# Designing a nanobody against an ABM domain protein from Ciceribacter

The target is an ABM domain-containing protein from Ciceribacter, and the sequence used here may be just one domain of it.

Target sequence: MEKAYELVVYDVADRESAIAARESIKAILSTFPGYLGWRTLAAADGSAKLADMVTWRSLDDAKSAAKKVESDPAFAPFMAHVAGINLMGHFSEV

The binder is a nanobody (VHH) of 114 residues.

Starting design: QVQLQESGGGLVQAGGSLRLSCAASGSTIANYWVGWYRQAPGKQREFVAISSSGSTYYAGSVKGRFTISRDNAKNTVYLQMNSLEPEDTAVYYCNVMIDFEIYWGQGTQVTVSA

Predicted complex (target, then binder):
Amino acid sequence: MEKAYELVVYDVADRESAIAARESIKAILSTFPGYLGWRTLAAADGSAKLADMVTWRSLDDAKSAAKKVESDPAFAPFMAHVAGINLMGHFSEV
Amino acid sequence: QVQLQESGGGLVQAGGSLRLSCAASGSTIANYWVGWYRQAPGKQREFVAISSSGSTYYAGSVKGRFTISRDNAKNTVYLQMNSLEPEDTAVYYCNVMIDFEIYWGQGTQVTVSA
């Protein structure tokens, strides 16, 4: 099965609050079919920009998870912090 | 192109009410995250309310006073603001997340006088 690496880079309203909100949804995301892991990052220059690398068992699992996140109310506390998406994409290891 | 236009702002006395509208064009907003945010002079933009299909979530400072709602037929989201306080004075913005892209309106001014 070919793993999918989901990369998201985004601006947040408040750096510290957004990091805390992201932590609050980790348990929920880990229950999604095909979830393998989540590397959580914040801009090294201290700006209000975060990044995620989420690893999925397959591209189909990653796409299904993305669709659920767009509607699942459990993500509302996190989505409230997101001000702009700079990058969202799925990648394979080469 | 997705565009959002806020309206309904104005001057109101403390204790009063206003209803803001956010009309969307270029895409339906049904089934997507839509939100209201505000920015007071000299402050960072802050979260007010967010809605997805079937759910709402509010900032603690507005909970019980503000209500987000939708009219999907008009492709419009609303913010009903009751029991307004001077601290609610700000430019109010709506946004929508469609396919992991966030679109912002240009804002509408709300001024609450003591």

The site centres on a mostly helical stretch of the target, from Ala66 to Ala80, and the neighbouring strand that carries Ala83, Gly84, Ile85 and Met88. Its side chains are largely nonpolar, with acidic Glu70 and Asp72 among them. The nanobody meets it with all three CDR loops and several framework residues. Numbering runs sequentially along each chain and follows no antibody scheme.

All structures and binding outcomes here are computed, not measured. Each variant is built on the best design so far, called the reference, and compared with it. Mutations are always in the binder, and several come at once, so their individual effects remain uncertain.

## Tyr57→Ile and Met97→His

With Tyr57→Ile and Met97→His in place, the target is predicted to be engaged far worse than by the starting design. In that design, Tyr57 of CDR2 covers target Ala76, Pro77 and Ala80, while Met97 of CDR3 rests against target Met79. The variant has no reliable pose, so its contacts are unknown. Losing a broad ring and placing a polar group beside a methionine could both be costly. The starting design remains the reference.

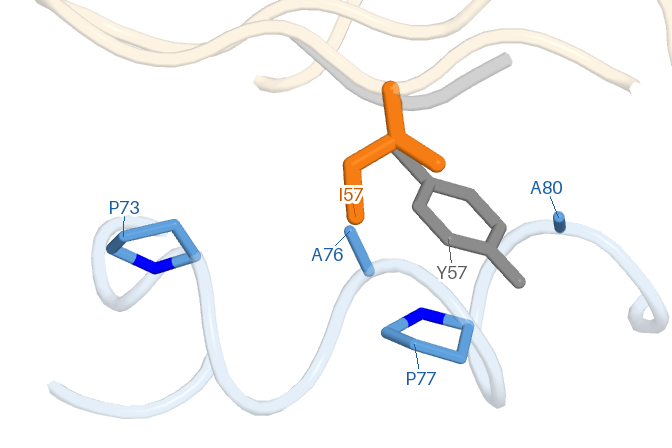
Tyr57→Ile beside target Pro73, Ala76, Pro77 and Ala80, with the old side chain gray, the new one orange and target residues blue. These views use one predicted model apiece and draw its polar contacts as dashes; the text follows the consensus of the predictions, so the two can differ.

## Asp99→Lys and Phe100→Trp

Per the model, binding after Asp99→Lys and Phe100→Trp moves sharply upward. Both positions lie in CDR3. Asp99 holds a negative charge near target Glu70; lysine removes that likely repulsion and keeps the backbone hydrogen bond to Glu70.

Phe100 touches target Ala66, Glu70 and Met88. Trp100 keeps these, reaches target Val8 and Val69, and hydrogen-bonds to the backbone of Ala66. Its own backbone also bonds to Glu70. The larger ring, with its NH donor, appears to suit a nonpolar patch edged by accessible backbone. Both mutations are carried forward.

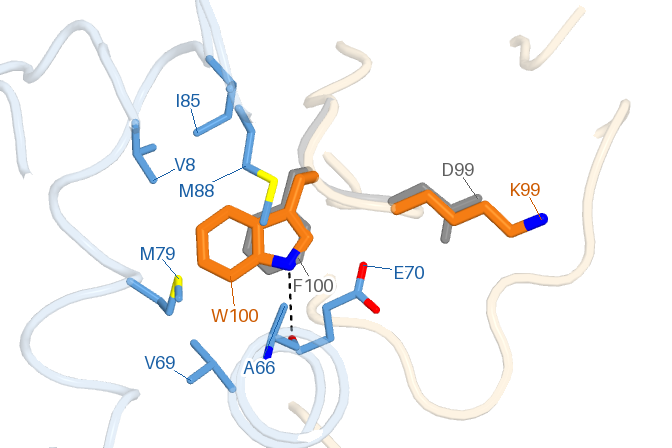
Phe100→Trp and Asp99→Lys with target Val8, Ala66, Val69, Glu70 and Met88.

## Ser55→Trp and Trp100→Tyr

For Ser55→Trp with Trp100→Tyr, the computed verdict is strongly detrimental. In the reference, Ser55 of CDR2 touches target Pro73, and Trp100 spans the patch around target Val8 and Met88. No dependable pose emerges for the variant. A bulky residue at 55 may crowd the proline, or tyrosine may fill the patch poorly. Neither mutation is kept.

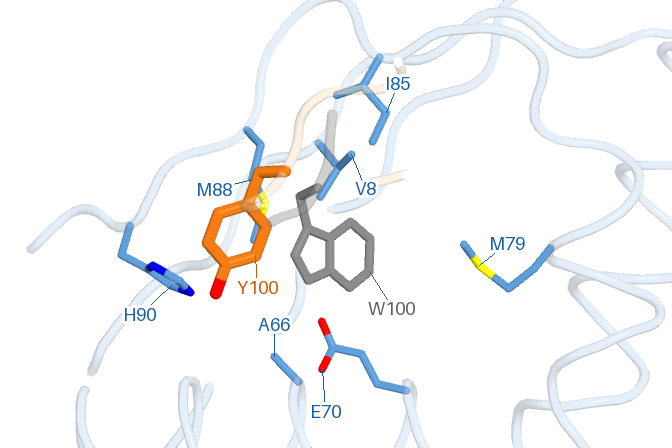
Trp100→Tyr among target Val8, Ala66, Glu70 and Met88.

## Trp33→Phe and Met97→Phe

Carrying Trp33→Phe and Met97→Phe, the binder is expected to engage the target better than the reference does. At CDR1 position 33, phenylalanine gives up tryptophan's hydrogen bonds to the backbone of target Val69 and Glu70. It still lies against target Glu70, Pro73, Phe75, Ala76 and Met79, and trades Asp72 for Ser71.

Phe97 retains methionine's contacts with target Glu70 and Met79 and adds Ile85. Two rings now meet Met79, and this nonpolar packing may outweigh the lost hydrogen bonds. The variant becomes the reference.

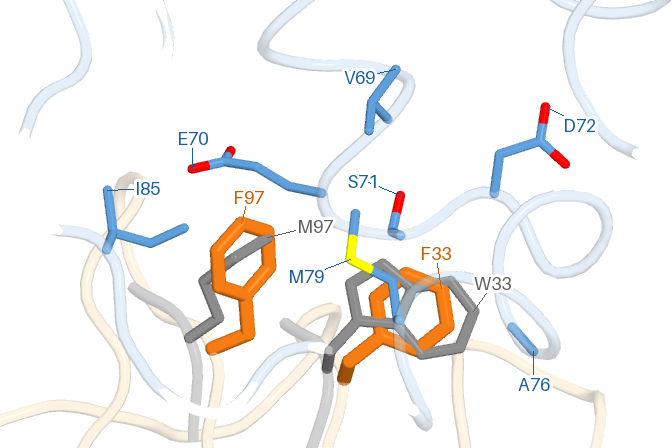
Trp33→Phe and Met97→Phe around target Glu70, Ala76, Met79 and Ile85.

## Phe33→Leu, Tyr57→Gln and Ile102→His

Modelled binding after Phe33→Leu, Tyr57→Gln and Ile102→His falls steeply, and the binder cannot be placed with confidence. In the reference, Phe33 and Tyr57 cover the helical stretch, while Ile102 of CDR3 lies along target Val82 to Ile85. One ring shrinks and two nonpolar contacts become more polar, which may be too much to lose together. The reference stands.

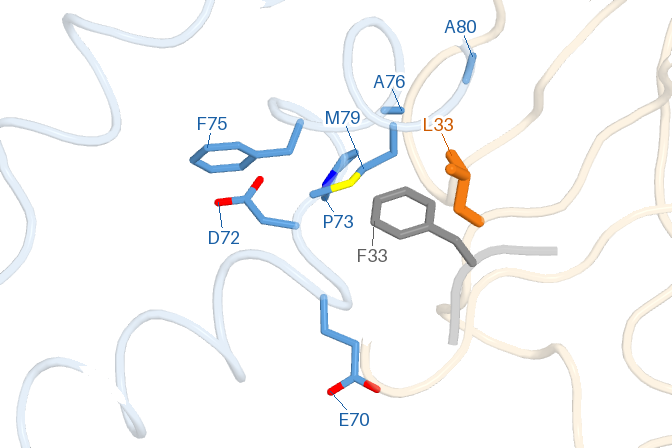
Phe33→Leu near target Glu70, Pro73, Phe75, Ala76 and Met79.

## Phe33→Tyr and Ile102→Thr

The predicted verdict on Phe33→Tyr with Ile102→Thr is heavily detrimental. Tyr33 gains hydrogen bonds to the backbone of target Asp72 and Ala76 but loses packing on Pro73 and Phe75. Thr102 keeps only target Ala83 and Gly84, and binder Phe97 lets go of target Glu70. New hydrogen bonds need not pay for lost packing, since polar groups must shed water to form them. Both mutations are dropped.

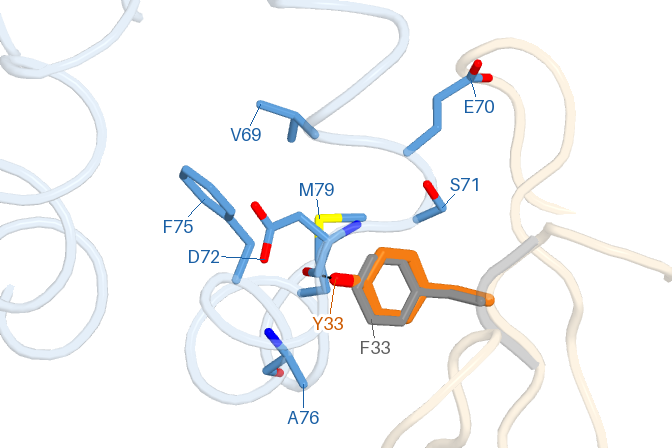
Phe33→Tyr with target Glu70, Asp72, Phe75, Ala76 and Met79.

## Ser52→Leu, Glu101→Gln and Ile102→Val

With Ser52→Leu, Glu101→Gln and Ile102→Val in place, predicted engagement is better than with the reference. In CDR2, Leu52 exchanges serine's hydrogen bond to the backbone of target Ser71 for packing across Ser71, Asp72 and Pro73, while binder Phe33 leaves Ser71. Position 101 only grazes target Ile85 before and after, but loses a negative charge.

Val102 shrinks back to target Ala83 and Gly84, just as threonine does, so that smaller footprint alone is unlikely to explain the preceding variant's decline. The gain here may come from leucine's packing or the change in charge. All three mutations are carried forward.

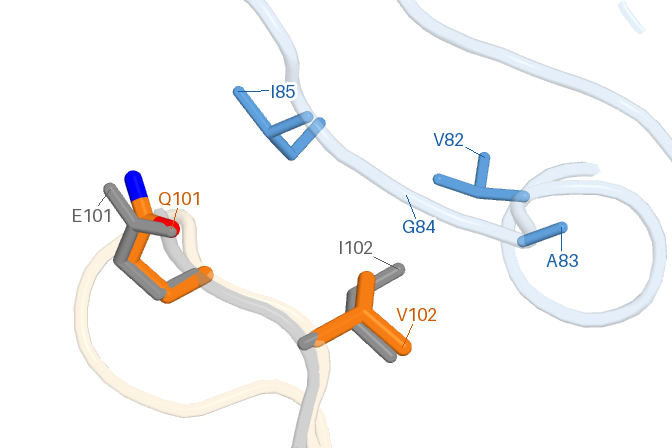
Ile102→Val and Glu101→Gln beside target Val82, Ala83, Gly84 and Ile85.

## Tyr32→Phe, Phe33→Pro and Ser55→Lys

Per the model, binding after Tyr32→Phe, Phe33→Pro and Ser55→Lys moves downward. Phe32 in CDR1 sits more firmly on target Glu70, and Lys55 keeps serine's contact with target Pro73. Pro33, however, only brushes Glu70 and target Met79, abandoning the rest of the ring's footprint. Binder Ile50 and Leu52 pick up target Ala76, and binder Ser53 bonds to the backbone of target Ser71, apparently without making up the loss. The reference is unchanged.

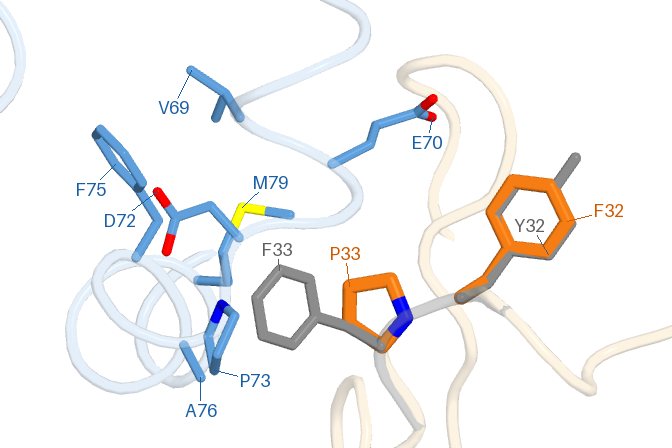
Phe33→Pro and Tyr32→Phe facing target Glu70, Pro73, Phe75 and Met79.

## Phe33→Ile and Tyr57→Ser

Phe33→Ile with Tyr57→Ser is computed to be very detrimental. Ile33 holds only target Ala76 and Met79, and Ser57 makes no lasting contact where tyrosine covers target Ala76 and Pro77. Binder Trp100 gains Met79 as binder Ile50 loses it. Removing both rings probably leaves too much of the helical surface uncovered, and the variant is set aside.

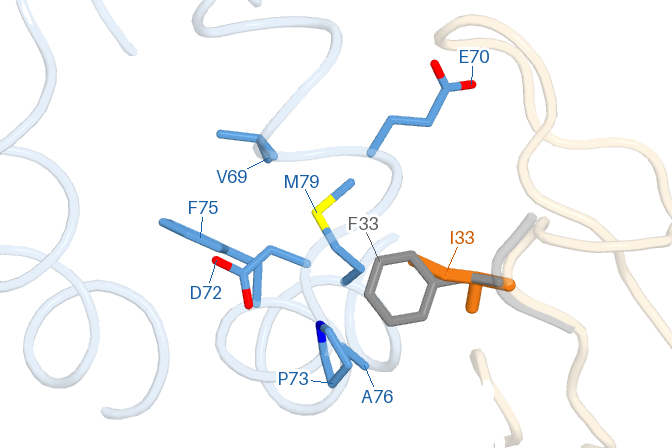
Phe33→Ile near target Glu70, Pro73, Ala76 and Met79.

## Phe33→Leu and Leu52→Ile

With Phe33→Leu and Leu52→Ile, the target is predicted to be engaged about as well as by the reference. Leu33 keeps only target Met79, and Ile52 keeps target Ser71 and Pro73 but not Asp72. Binder Ile50 shifts from Met79 to target Ala76, while binder Ser53 touches Pro73 and bonds to the backbone of Ser71.

CDR2 may be compensating, though the contacts do not fully explain the tie. A ring at 33 is evidently not indispensable in the model. The reference stays.

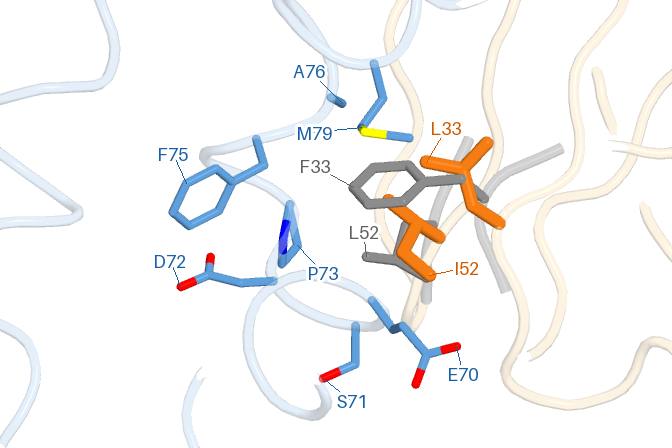
Phe33→Leu and Leu52→Ile with target Ser71, Asp72, Pro73 and Met79.

## Phe33→Val and Tyr57→Val

Predicted binding after Phe33→Val and Tyr57→Val drops a long way. Val33 just skims target Glu70 and Met79, and Val57 hardly reaches target Pro77. Binder Ile50 again swaps Met79 for target Ala76, and binder Trp100 loses target Val8. Valine is nonpolar but seems too short to replace these rings. Neither mutation is retained.

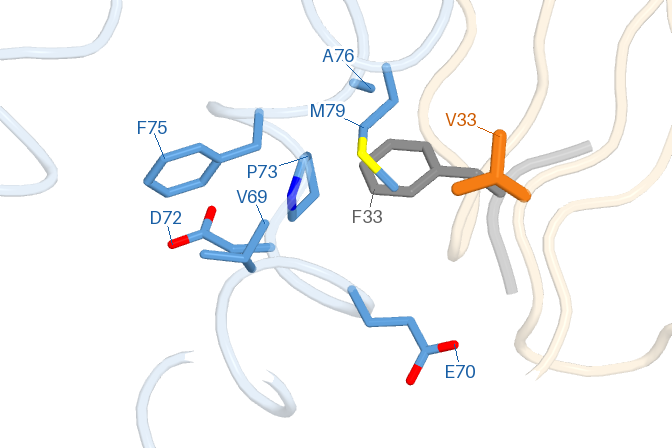
Phe33→Val opposite target Glu70, Pro73, Ala76 and Met79.

## Leu52→Thr and Phe97→Gln

For Leu52→Thr with Phe97→Gln, the model's verdict is detrimental. Thr52 restores a hydrogen bond to the backbone of target Ser71 but loses Asp72. Gln97 touches target Met79 and bonds to its backbone, giving up Glu70 and Ile85. Binder Trp100 and Val102 take over Ile85, while binder Phe33 loses target Pro73. Again, hydrogen bonds seem a poor exchange for nonpolar packing, and the reference holds.

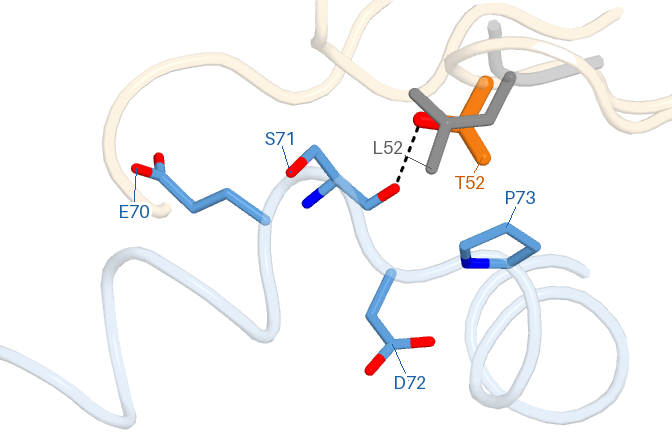
Leu52→Thr beside target Glu70, Ser71, Asp72 and Pro73.

## Phe33→Leu and Trp100→Arg

With Phe33→Leu and Trp100→Arg, expected engagement is far worse than with the reference, and no trustworthy pose is found. Leu33 is tolerated alongside Ile52, so suspicion falls mainly on arginine. It brings a charge to the place where tryptophan covers target Val8, Ala66, Val69 and Met88. The pair is discarded.

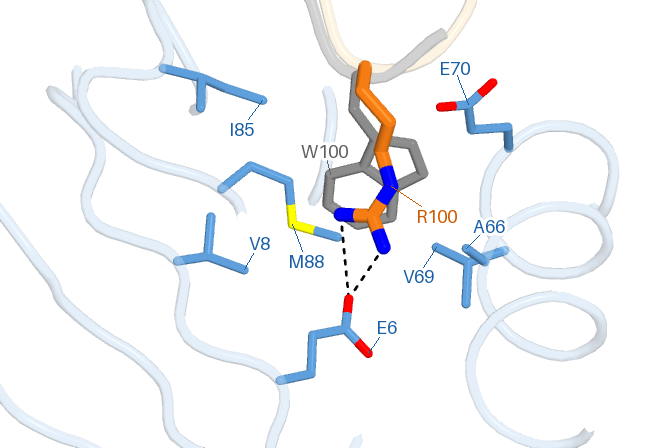
Trp100→Arg among target Val8, Ala66, Val69 and Met88.

## Trp100→Phe and Gln101→Lys

Per the model, Trp100→Phe and Gln101→Lys move binding downward. Phe100 keeps target Ala66 and Met88 but loses Val8, Val69 and the hydrogen bond to the Ala66 backbone. Lys101, like glutamine, only grazes target Ile85. The visible losses are all at position 100, which suggests that tryptophan also contributes to the earlier gain made with Lys99. The reference is kept.

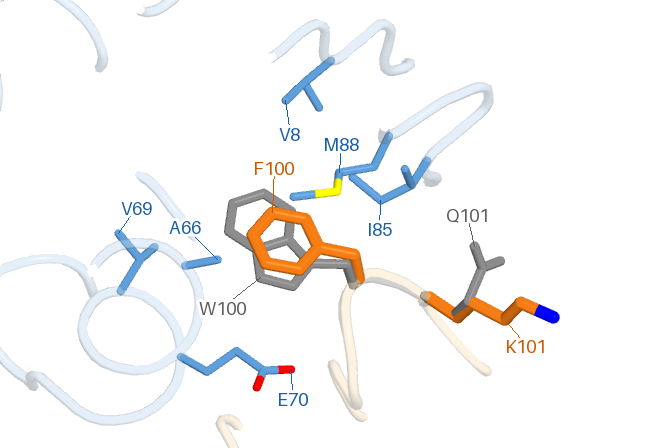
Trp100→Phe and Gln101→Lys with target Val8, Ala66, Val69, Ile85 and Met88.

## Tyr32→Glu and Leu52→Lys

The computed effect of Tyr32→Glu with Leu52→Lys is about neutral. Tyr32 has only a faint contact with target Glu70, and Glu32 has no persistent one. Lys52 still lies on target Ser71 and Pro73, losing Asp72 but bonding to the backbone of Glu70. Target Ala76 passes from binder Tyr57 to binder Ile50. Lysine's long hydrocarbon stem may stand in for leucine. With no gain, the reference stays.

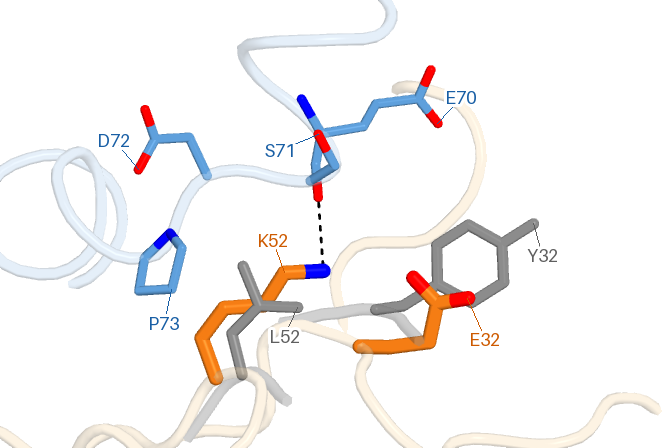
Leu52→Lys and Tyr32→Glu near target Glu70, Ser71, Asp72 and Pro73.

## Leu52→Ile, Tyr57→Trp and Phe97→Pro

With Leu52→Ile, Tyr57→Trp and Phe97→Pro in place, the target is predicted to be engaged much less well, and the pose is uncertain. Ile52 is tolerated in an earlier variant, making the others likelier causes. Proline removes the ring that touches target Glu70, Met79 and Ile85 and may distort CDR3, while tryptophan may fit poorly over target Ala76 and Pro77. None is adopted.

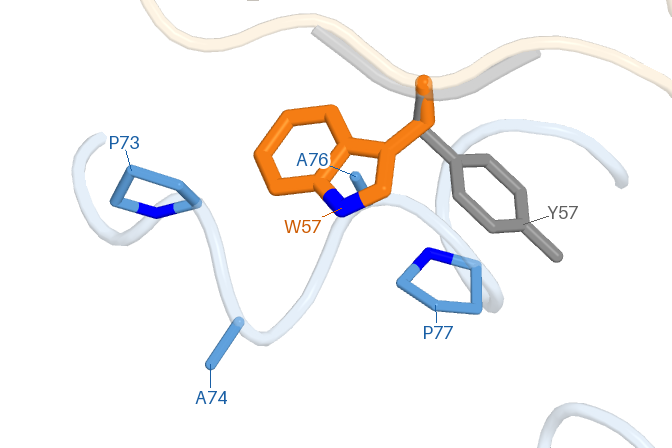
Tyr57→Trp, with the variant laid onto the earlier design's pose, beside target Pro73, Ala74, Ala76 and Pro77.

## Phe33→Met and Val102→Ala

Modelled binding after Phe33→Met and Val102→Ala moves far downward. Met33 keeps only target Ala76 and Met79, and Ala102 scarcely reaches target Ala83 and Gly84. Binder Leu52 loses target Asp72 and Pro73, and binder Ile50 loses Met79, although binder Ser53 bonds to the backbone of target Ser71. Packing thins on helix and strand together, which plausibly explains the decline. The reference stands.

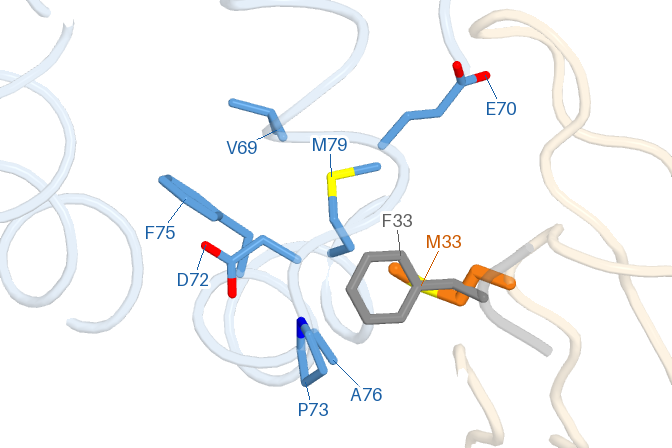
Phe33→Met with target Glu70, Pro73, Ala76 and Met79.

## The best design

The best design carries Trp33→Phe, Ser52→Leu, Met97→Phe, Asp99→Lys, Phe100→Trp, Glu101→Gln and Ile102→Val. It is predicted to bind far better than the starting design, with a confidently modelled interface.

Final sequence: QVQLQESGGGLVQAGGSLRLSCAASGSTIANYFVGWYRQAPGKQREFVAISLSGSTYYAGSVKGRFTISRDNAKNTVYLQMNSLEPEDTAVYYCNVFIKWQVYWGQGTQVTVSA

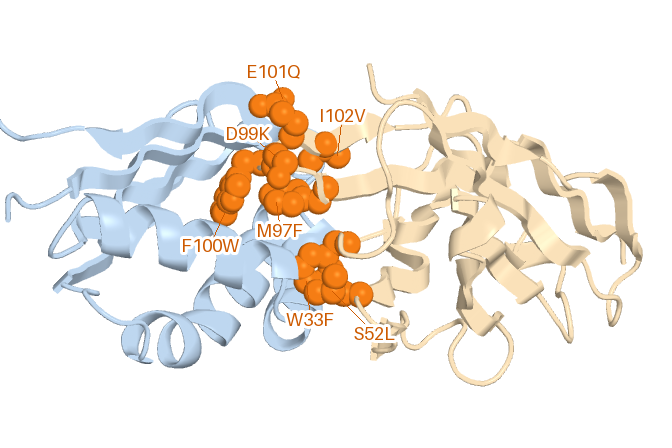
The whole final complex, with the target pale blue, the binder pale orange and side chains that differ from the start as orange spheres.

## What this target wants from a binder

The predictions favor broad nonpolar coverage built around aromatic side chains. They favor tryptophan at binder position 100, covering target Val8, Ala66, Val69 and Met88, and phenylalanines at 33 and 97, converging on target Met79. Leucine at 33 ties in one combination but never improves on phenylalanine. Tyr57, over target Ala76 and Pro77, is worth keeping: every variant replacing it fares far worse, though always with other mutations present.

At binder position 102, valine or isoleucine suits the strand at target Ala83 and Gly84. Lysine at 99 avoids a like charge beside target Glu70. Positions 32 and 52 look more forgiving, with leucine, isoleucine and lysine all workable at 52. The framework contributes too: in the final model, binder Tyr37, Gln44 and Trp104 hydrogen-bond to the backbone of target Ala80, Ala13 and Ala83, respectively.

The predictions argue against shrinking several packing residues at once, putting polar side chains or proline at 97, or a charge at 100, and giving up nonpolar coverage merely to add a hydrogen bond.